Target, a DNA-binding protein from Actinomycetes (possibly one domain of it): MHQHSHDHCTMLTIVEAARILRVAVATTRYWRQIDYGPRSFKVGRHVRYWECEVRDWLQQLSSPPQRPVWAER

Starting binder, a 122-residue nanobody: QVQLVESGGGLVQAGASLRLSCAASGSLDSVEIVMMGWYRQAPGKQRELVAAILDLGGAANYADSVKGRFTISRDRAKNMVYLQMNSLKPEDTAVYYCNFRYAYEDKLYNSWGQGTQVTVSS

This is the structural model for those sequences.
Amino acid sequence: MHQHSHDHCTMLTIVEAARILRVAVATTRYWRQIDYGPRSFKVGRHVRYWECEVRDWLQQLSSPPQRPVWAER
Amino acid sequence: QVQLVESGGGLVQAGASLRLSCAASGSLDSVEIVMMGWYRQAPGKQRELVAAILDLGGAANYADSVKGRFTISRDRAKNMVYLQMNSLKPEDTAVYYCNFRYAYEDKLYNSWGQGTQVTVSS
């Protein structure tokens, strides 16, 4: 079982996630379309992120290149 | 906002290699590059993705027909993107286009080059 407790993690809007990622919101939206970037989920109609997952995803970018995980449409 | 110029195409024999280059210029300080890629179009066919690389993280995606033979790379400092094409086949004959996808004022835009011809003879 993964340690994915969010008791100490902030739920973010897409704008807040983009700010942490240091990219345009348009970039973050595009990433969602191609299944790239940190995991997102919906609360009602609203896209949300866990801050810890956004930061973990950024940390993984400093690792050796991974296999492609996105498709161009 | 972003102008692209491709180079490096030509006529080669099957099995040869070519390296395509794409130089970006223009208002580069005011845009956020999101994706850089190469597409190709053979006569009578639709334009198809060959290879693309995401700016943040550098994840690359390749058409199945070129996997293992083609490599996309970039030089962020020079605003260049490259396509190394090895083990060329006659089926690779096409006009190759560079594409930059970028964000500006919270909208996505695409810039395309004029294309460079690659012809592979048997």

The target site includes helical residues V25, A26, T27, R29, Y30, W31, I34 and L61, and loop residues R22, V23, A24 and Y36. Numbering runs sequentially along each chain, not by an antibody scheme. All structures and outcomes here are computed, not measured in the lab. Every change is made in the binder and judged against the working design, the best so far.

## Variant 1

Binder E32, in CDR1, packs against target V23 and A24 and hydrogen-bonds to T27 and the A24 backbone. Does E32R improve predicted binding, or is it a liability?

Prediction: It's a major liability, leaving no reliable pose. Arginine probably cannot replace glutamate as a hydrogen-bond acceptor.

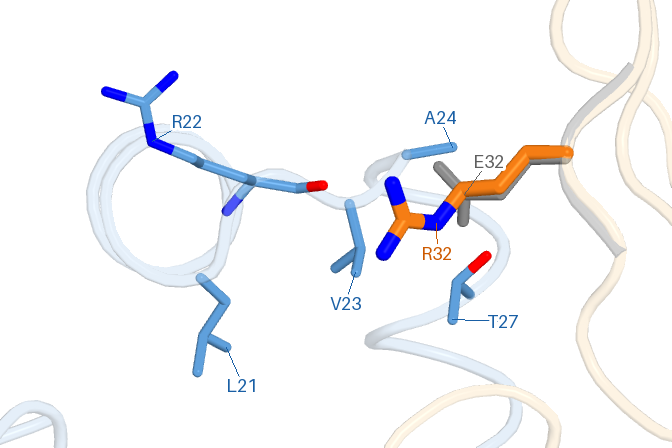
E32R overlaid on the earlier pose near target V23, A24 and T27, with the old side chain gray, the new one orange and the target blue. Only one of the repeated predictions is pictured each time, with dashes for its possible hydrogen bonds; the text goes by what most predictions agree on, which may be fewer bonds.

## Variant 2

Binder R101, in CDR3, packs on and hydrogen-bonds to target Y30 and forms a salt bridge with E72. Assume R101W were introduced. Is binding predicted to drop?

Prediction: Yes, sharply, and no convincing complex emerges. A rigid, neutral indole likely cannot reproduce arginine's reach and polar contacts.

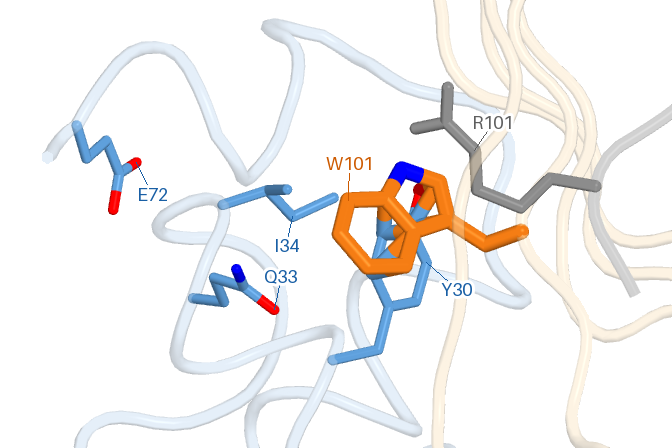
R101W with target Y30, Q33, I34 and E72.

## Variant 3

Binder L108, in CDR3, rests against target A26 and Y30. Does L108V compromise modelled recognition of the target?

Prediction: No, recognition is about the same, and L108 stays. Valine keeps both contacts, suggesting that a smaller hydrophobic group suffices. Binder M35 gains packing on target Y30, while binder L49 leaves target E72 and binder D106 loses its bond to the target A26 backbone.

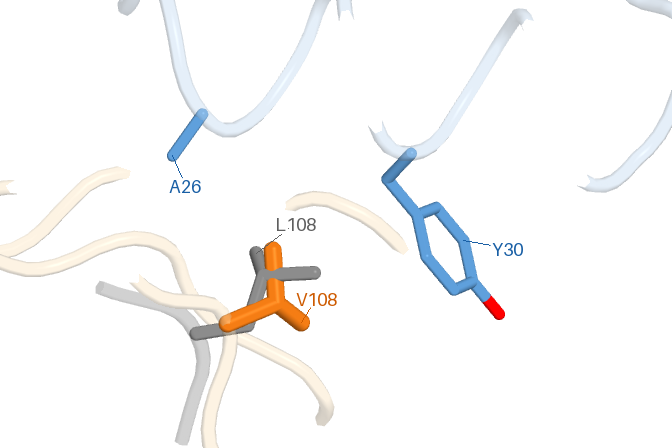
L108V with target A26 and Y30.

## Variant 4

Binder K107, in CDR3, only grazes target A26. Does K107E help predicted binding, or hurt it?

Prediction: It helps, and K107E enters the working design. Glutamate also just brushes A26, and binder L49 loses contact with target E72, so contacts don't explain the gain. Negative charge may be better suited to a site containing target R29.

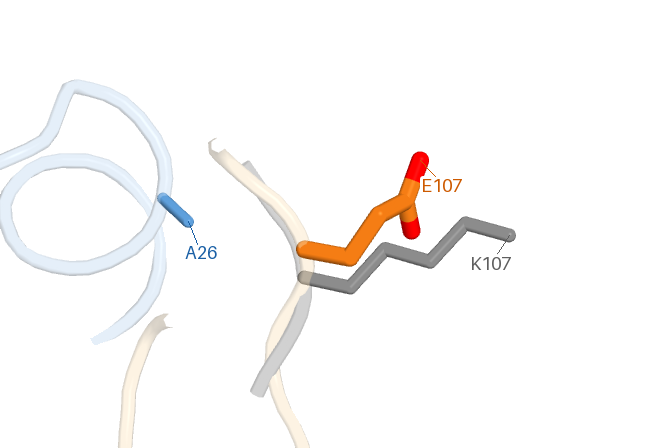
K107E with target A26.

## Variant 5

Binder D106, in CDR3, hydrogen-bonds to the backbone of target V25 and A26. Suppose D106L is introduced. Is binding predicted to drop?

Prediction: Yes, it drops, so D106 stays. Leucine makes only marginal contact with A26. Backbone NH groups near the start of a helix favor an acceptor, which probably explains the preference for aspartate.

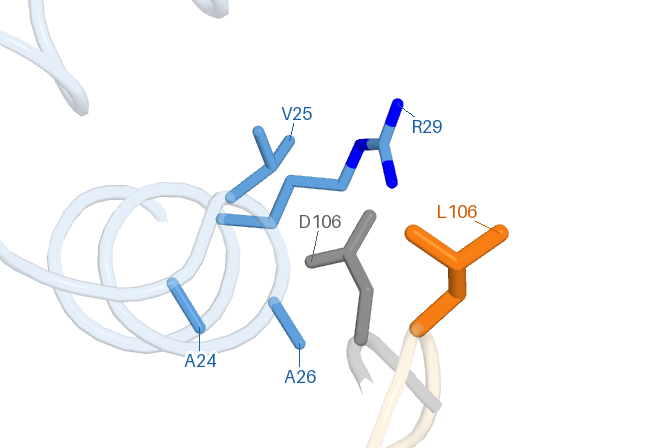
D106L with target A24, V25, A26 and R29.

## Variant 6

Binder I53, in CDR2, has no consistent contact with the target. Does I53V compromise modelled recognition?

Prediction: Yes, severely, with no dependable pose. Contacts don't explain this; isoleucine may support the shape of CDR2 from within.

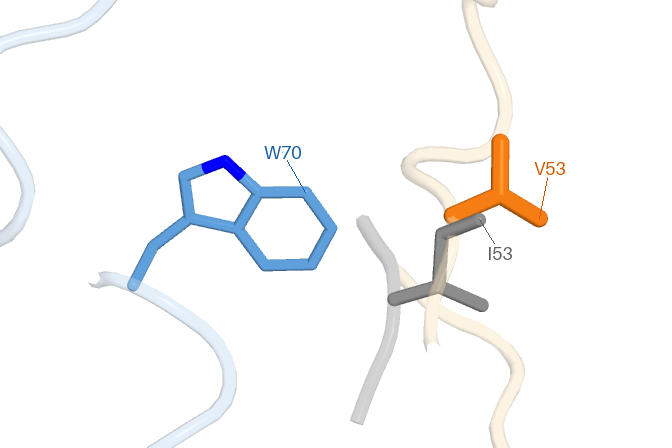
I53V with target W70.

## Variant 7

Binder D106 again has its hydrogen bonds to the target V25 and A26 backbone. Does D106M improve predicted binding, or is it a liability?

Prediction: It's a liability. Methionine packs on V25, but the hydrogen bonds vanish. As with leucine, a hydrophobic side chain seems a poor substitute for the carboxylate.

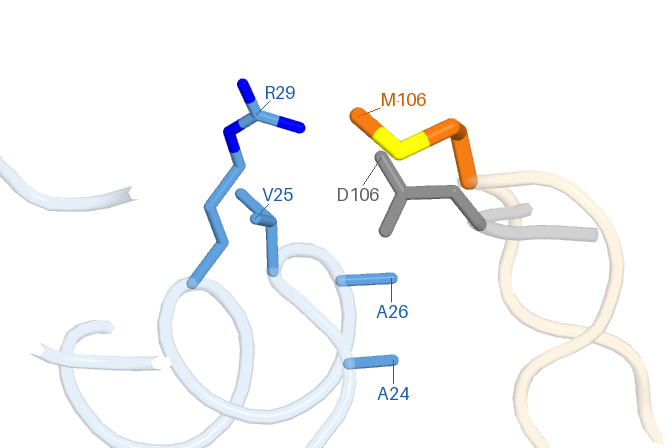
D106M with target A24, V25, A26 and R29.

## Variant 8

Binder L56, in CDR2, packs against target W31 and L61, and its backbone hydrogen-bonds to Y36. With L56I, is binding predicted to drop?

Prediction: No, it stays roughly level, and L56 is retained. Isoleucine loses L61 but keeps the W31 packing and the backbone bond, which may be the more important contacts.

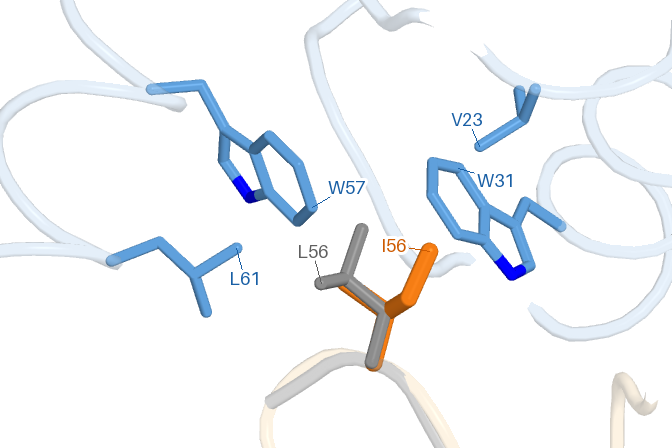
L56I with target V23, W31, W57 and L61.

## Variant 9

Binder G58, in CDR2, lightly touches target P68. Does G58S compromise modelled recognition?

Prediction: Yes, recognition weakens, and G58 stays. Serine makes no lasting target contact. So little contact is lost that the cause may instead be a loop conformation that favors glycine.

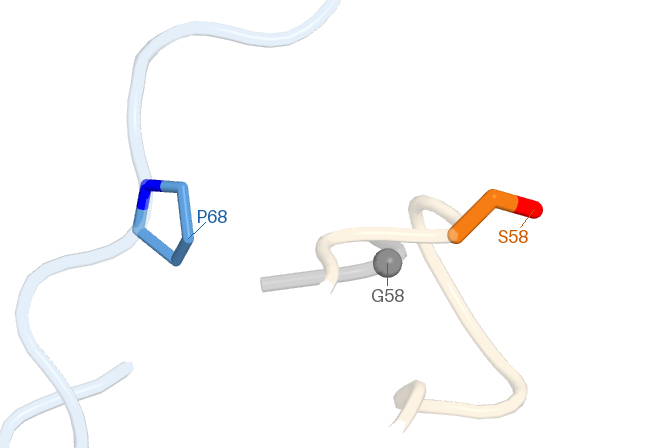
G58S with target P68.

## Variant 10

Binder E32 contacts target V23, A24 and T27, binder L54 in CDR2 packs on target I34, Y36 and W70, and binder R101 engages target Y30. Does E32K/L54I/R101S raise predicted binding, or lower it?

Prediction: It lowers it greatly, and no credible pose remains. No single change can be blamed, though losing E32 and R101 fits the earlier results at those positions.

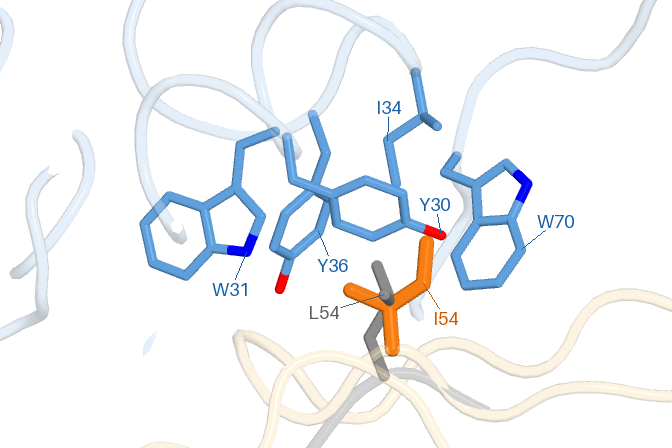
L54I overlaid on the earlier pose with target Y30, W31, I34, Y36 and W70.

## Variant 11

Binder L54 lies against target I34, Y36 and W70, binder L56 contacts target W31, L61 and Y36, and binder R101 bonds to target Y30. Assume L54I/L56E/R101A were introduced. Is binding predicted to drop?

Prediction: Yes, steeply, without a trustworthy pose. Placing a charge against hydrophobic W31 and removing arginine from Y30 are both plausible causes, but they cannot be separated here.

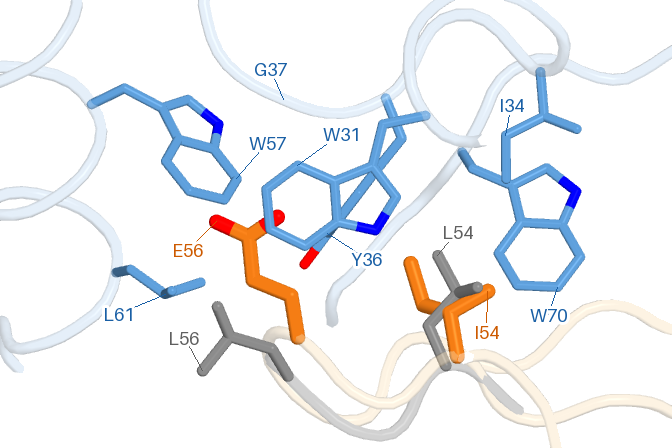
L56E and L54I overlaid on the earlier pose near target W31, I34, Y36 and L61.

## Variant 12

Binder L54 packs on target I34, Y36 and W70. Does L54I alone compromise modelled recognition?

Prediction: No, recognition improves, and L54I joins K107E in the working design. Isoleucine keeps I34 and Y36 but lets go of W70. Its branching may fit this hydrophobic patch better, although the contacts don't establish why. The losses in variants 10 and 11 therefore probably involve their other changes.

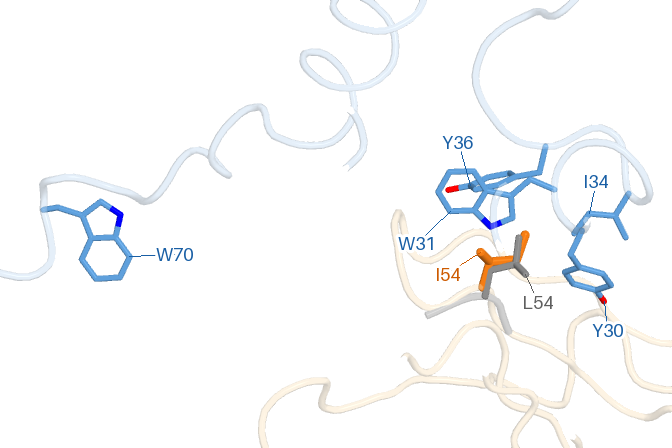
L54I with target Y30, W31, I34, Y36 and W70.

## Variant 13

Binder G58 now has no persistent target contact. Is G58P a gain for predicted binding, or a liability?

Prediction: It's a severe liability, with no reliable pose. Proline restricts the backbone even more than serine does, reinforcing the idea that CDR2 needs glycine's freedom here.

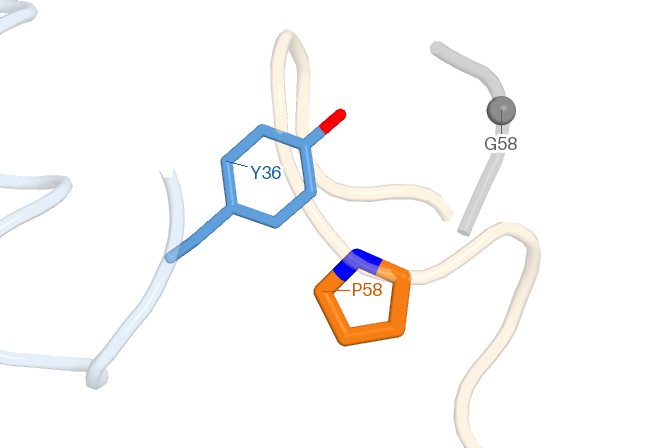
G58P overlaid on the earlier pose with target Y36.

## Variant 14

Binder M35, by CDR1, packs on target Y30, while binder A60 in CDR2 and Y109 in CDR3 make no regular contact. Suppose M35E/A60T/Y109R is introduced. Is binding predicted to drop?

Prediction: No, it rises, and all three changes enter the working design. E35 keeps the Y30 packing and adds a hydrogen bond to it, and binder A59 now packs on target Y36. T60 and R109 still lack steady contacts. Glutamate suits a tyrosine hydroxyl, but the gain belongs to the set, since none was tested alone.

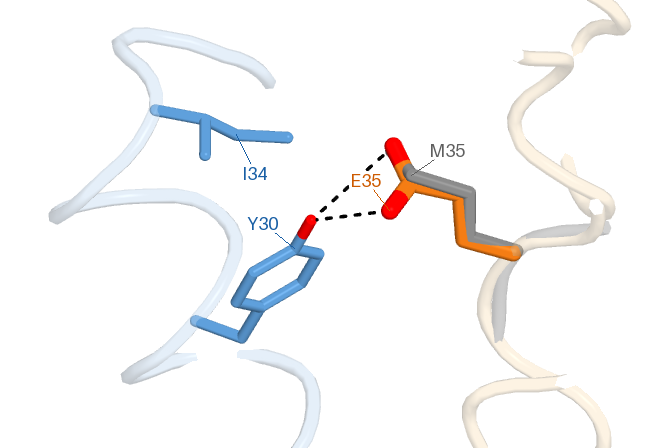
M35E with target Y30 and I34.

## Variant 15

Binder S30, in CDR1, makes no sustained contact with the target. Does S30T compromise modelled recognition?

Prediction: No, recognition is essentially unaffected, and S30 stays. Threonine also sits clear of the target, so its extra methyl probably matters little.

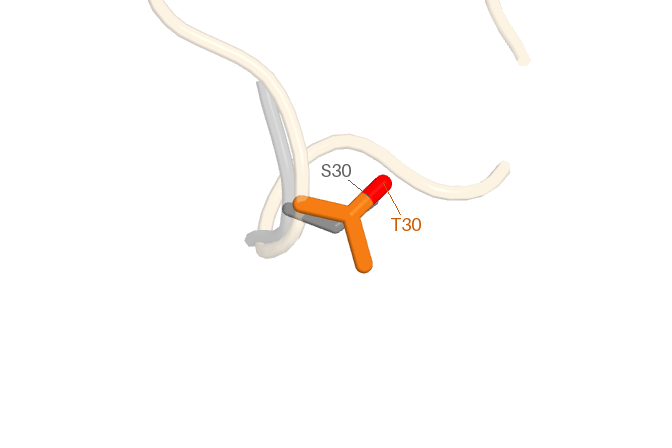
S30T, with no target residue close enough to draw.

## Variant 16

Binder E35 bonds to and packs on target Y30, binder L56 contacts target W31, L61 and Y36, and binder E107 skims target A26. Does E35S/L56G/E107Y improve predicted binding, or is it a liability?

Prediction: It's a large liability, and no convincing complex forms. Serine may be too short to reach Y30, glycine offers W31 no side chain, and tyrosine removes a favored charge. Their separate effects are unknown.

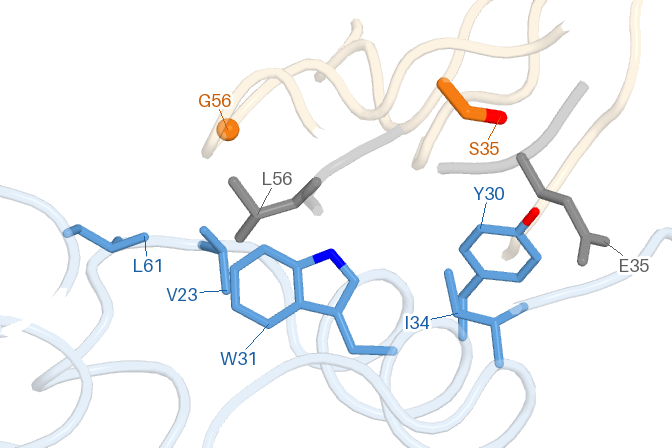
L56G and E35S with target V23, Y30, W31, I34 and L61.

## Variant 17

Binder V34, in CDR1, packs on target T27 and Y30, binder L56 contacts target W31, L61 and Y36, and binder L108 rests on target Y30. With V34I/L56I/L108R, is binding predicted to drop?

Prediction: Yes, heavily, leaving no dependable pose. L56I was neutral in an earlier design, so crowding by the larger residue at binder position 34, or charge at 108, seems more likely responsible. Neither is isolated.

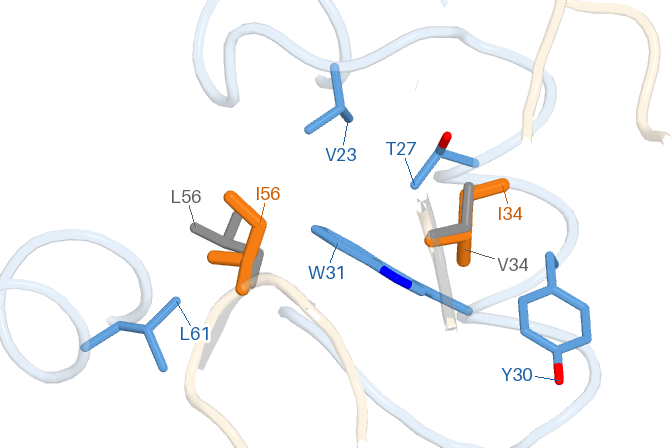
L56I and V34I overlaid on the earlier pose with target V23, T27, Y30, W31 and L61.

## Variant 18

Binder N110, in CDR3, has no stable target contact. Does N110E compromise modelled recognition?

Prediction: No, recognition is about unchanged, and N110 stays. Glutamate finds no partner either, suggesting that added negative charge is not useful everywhere.

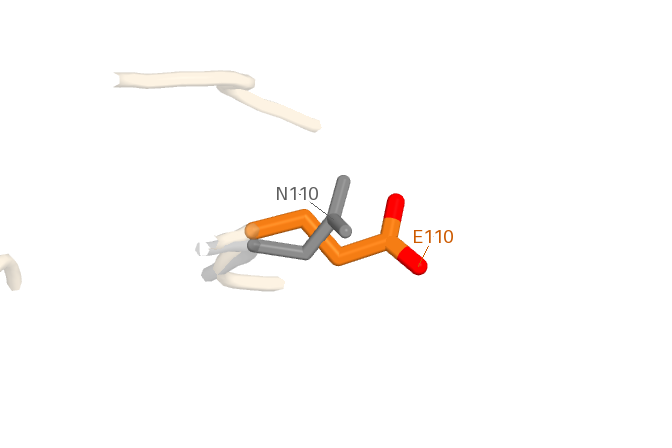
N110E, with no target residue near enough to show.

## Variant 19

Binder A103, in CDR3, lightly brushes target A24, A26 and T27. Does A103G help predicted binding, or hurt it?

Prediction: It hurts greatly, so A103 stays. Glycine has no steady contact. Binder E32 loses its packing on target A24 and its bond to T27, and binder D106 loses its bond to the target V25 backbone, although binder L56 gains target W57. The alanine methyl may hold the neighboring polar contacts in register.

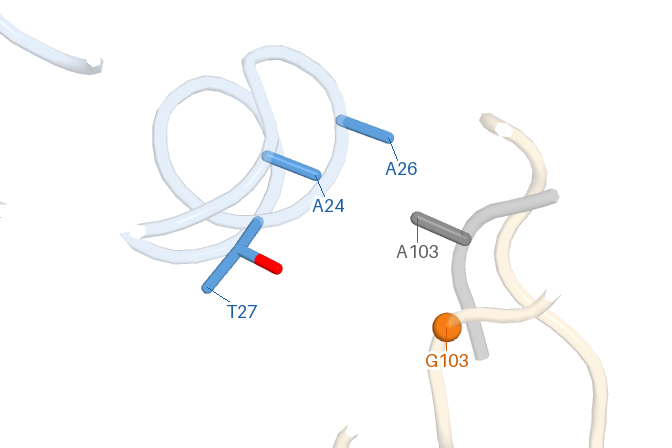
A103G with target A24, A26 and T27.

## What the target wants

The best design is variant 14, carrying M35E/L54I/A60T/K107E/Y109R. It is predicted to bind far better than the start, with moderate confidence in the modelled interface.

Final sequence: QVQLVESGGGLVQAGASLRLSCAASGSLDSVEIVEMGWYRQAPGKQRELVAAIIDLGGATNYADSVKGRFTISRDRAKNMVYLQMNSLKPEDTAVYYCNFRYAYEDELRNSWGQGTQVTVSS

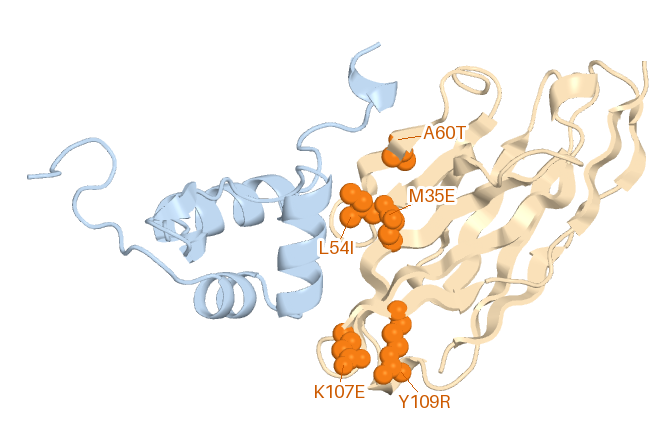
The final complex, with the target pale blue, the binder pale orange and side chains that differ from the start as orange spheres.

The predictions favor acidic binder side chains around the start of the target helix. Binder E32 bonds to target T27 and the A24 backbone, while binder D106 bonds to the target V25 and A26 backbone and forms a salt bridge with R29. Nearby, binder position 107 does better with glutamate than lysine.

Target Y30 is the hub. Binder R101 and E35 both pack on it and hydrogen-bond to it, and binder V34 and L108 add hydrophobic packing, with valine tolerated at 108. In CDR2, the predictions favor branched hydrophobic side chains: isoleucine at 54 against target I34 and Y36, and leucine or isoleucine at 56 against target W31.

They argue against a positive charge at binder position 32, hydrophobic replacements for D106 and giving up R101. They also favor keeping binder I53, G58 and A103, which make little direct contact yet probably shape the loops that present the binding residues.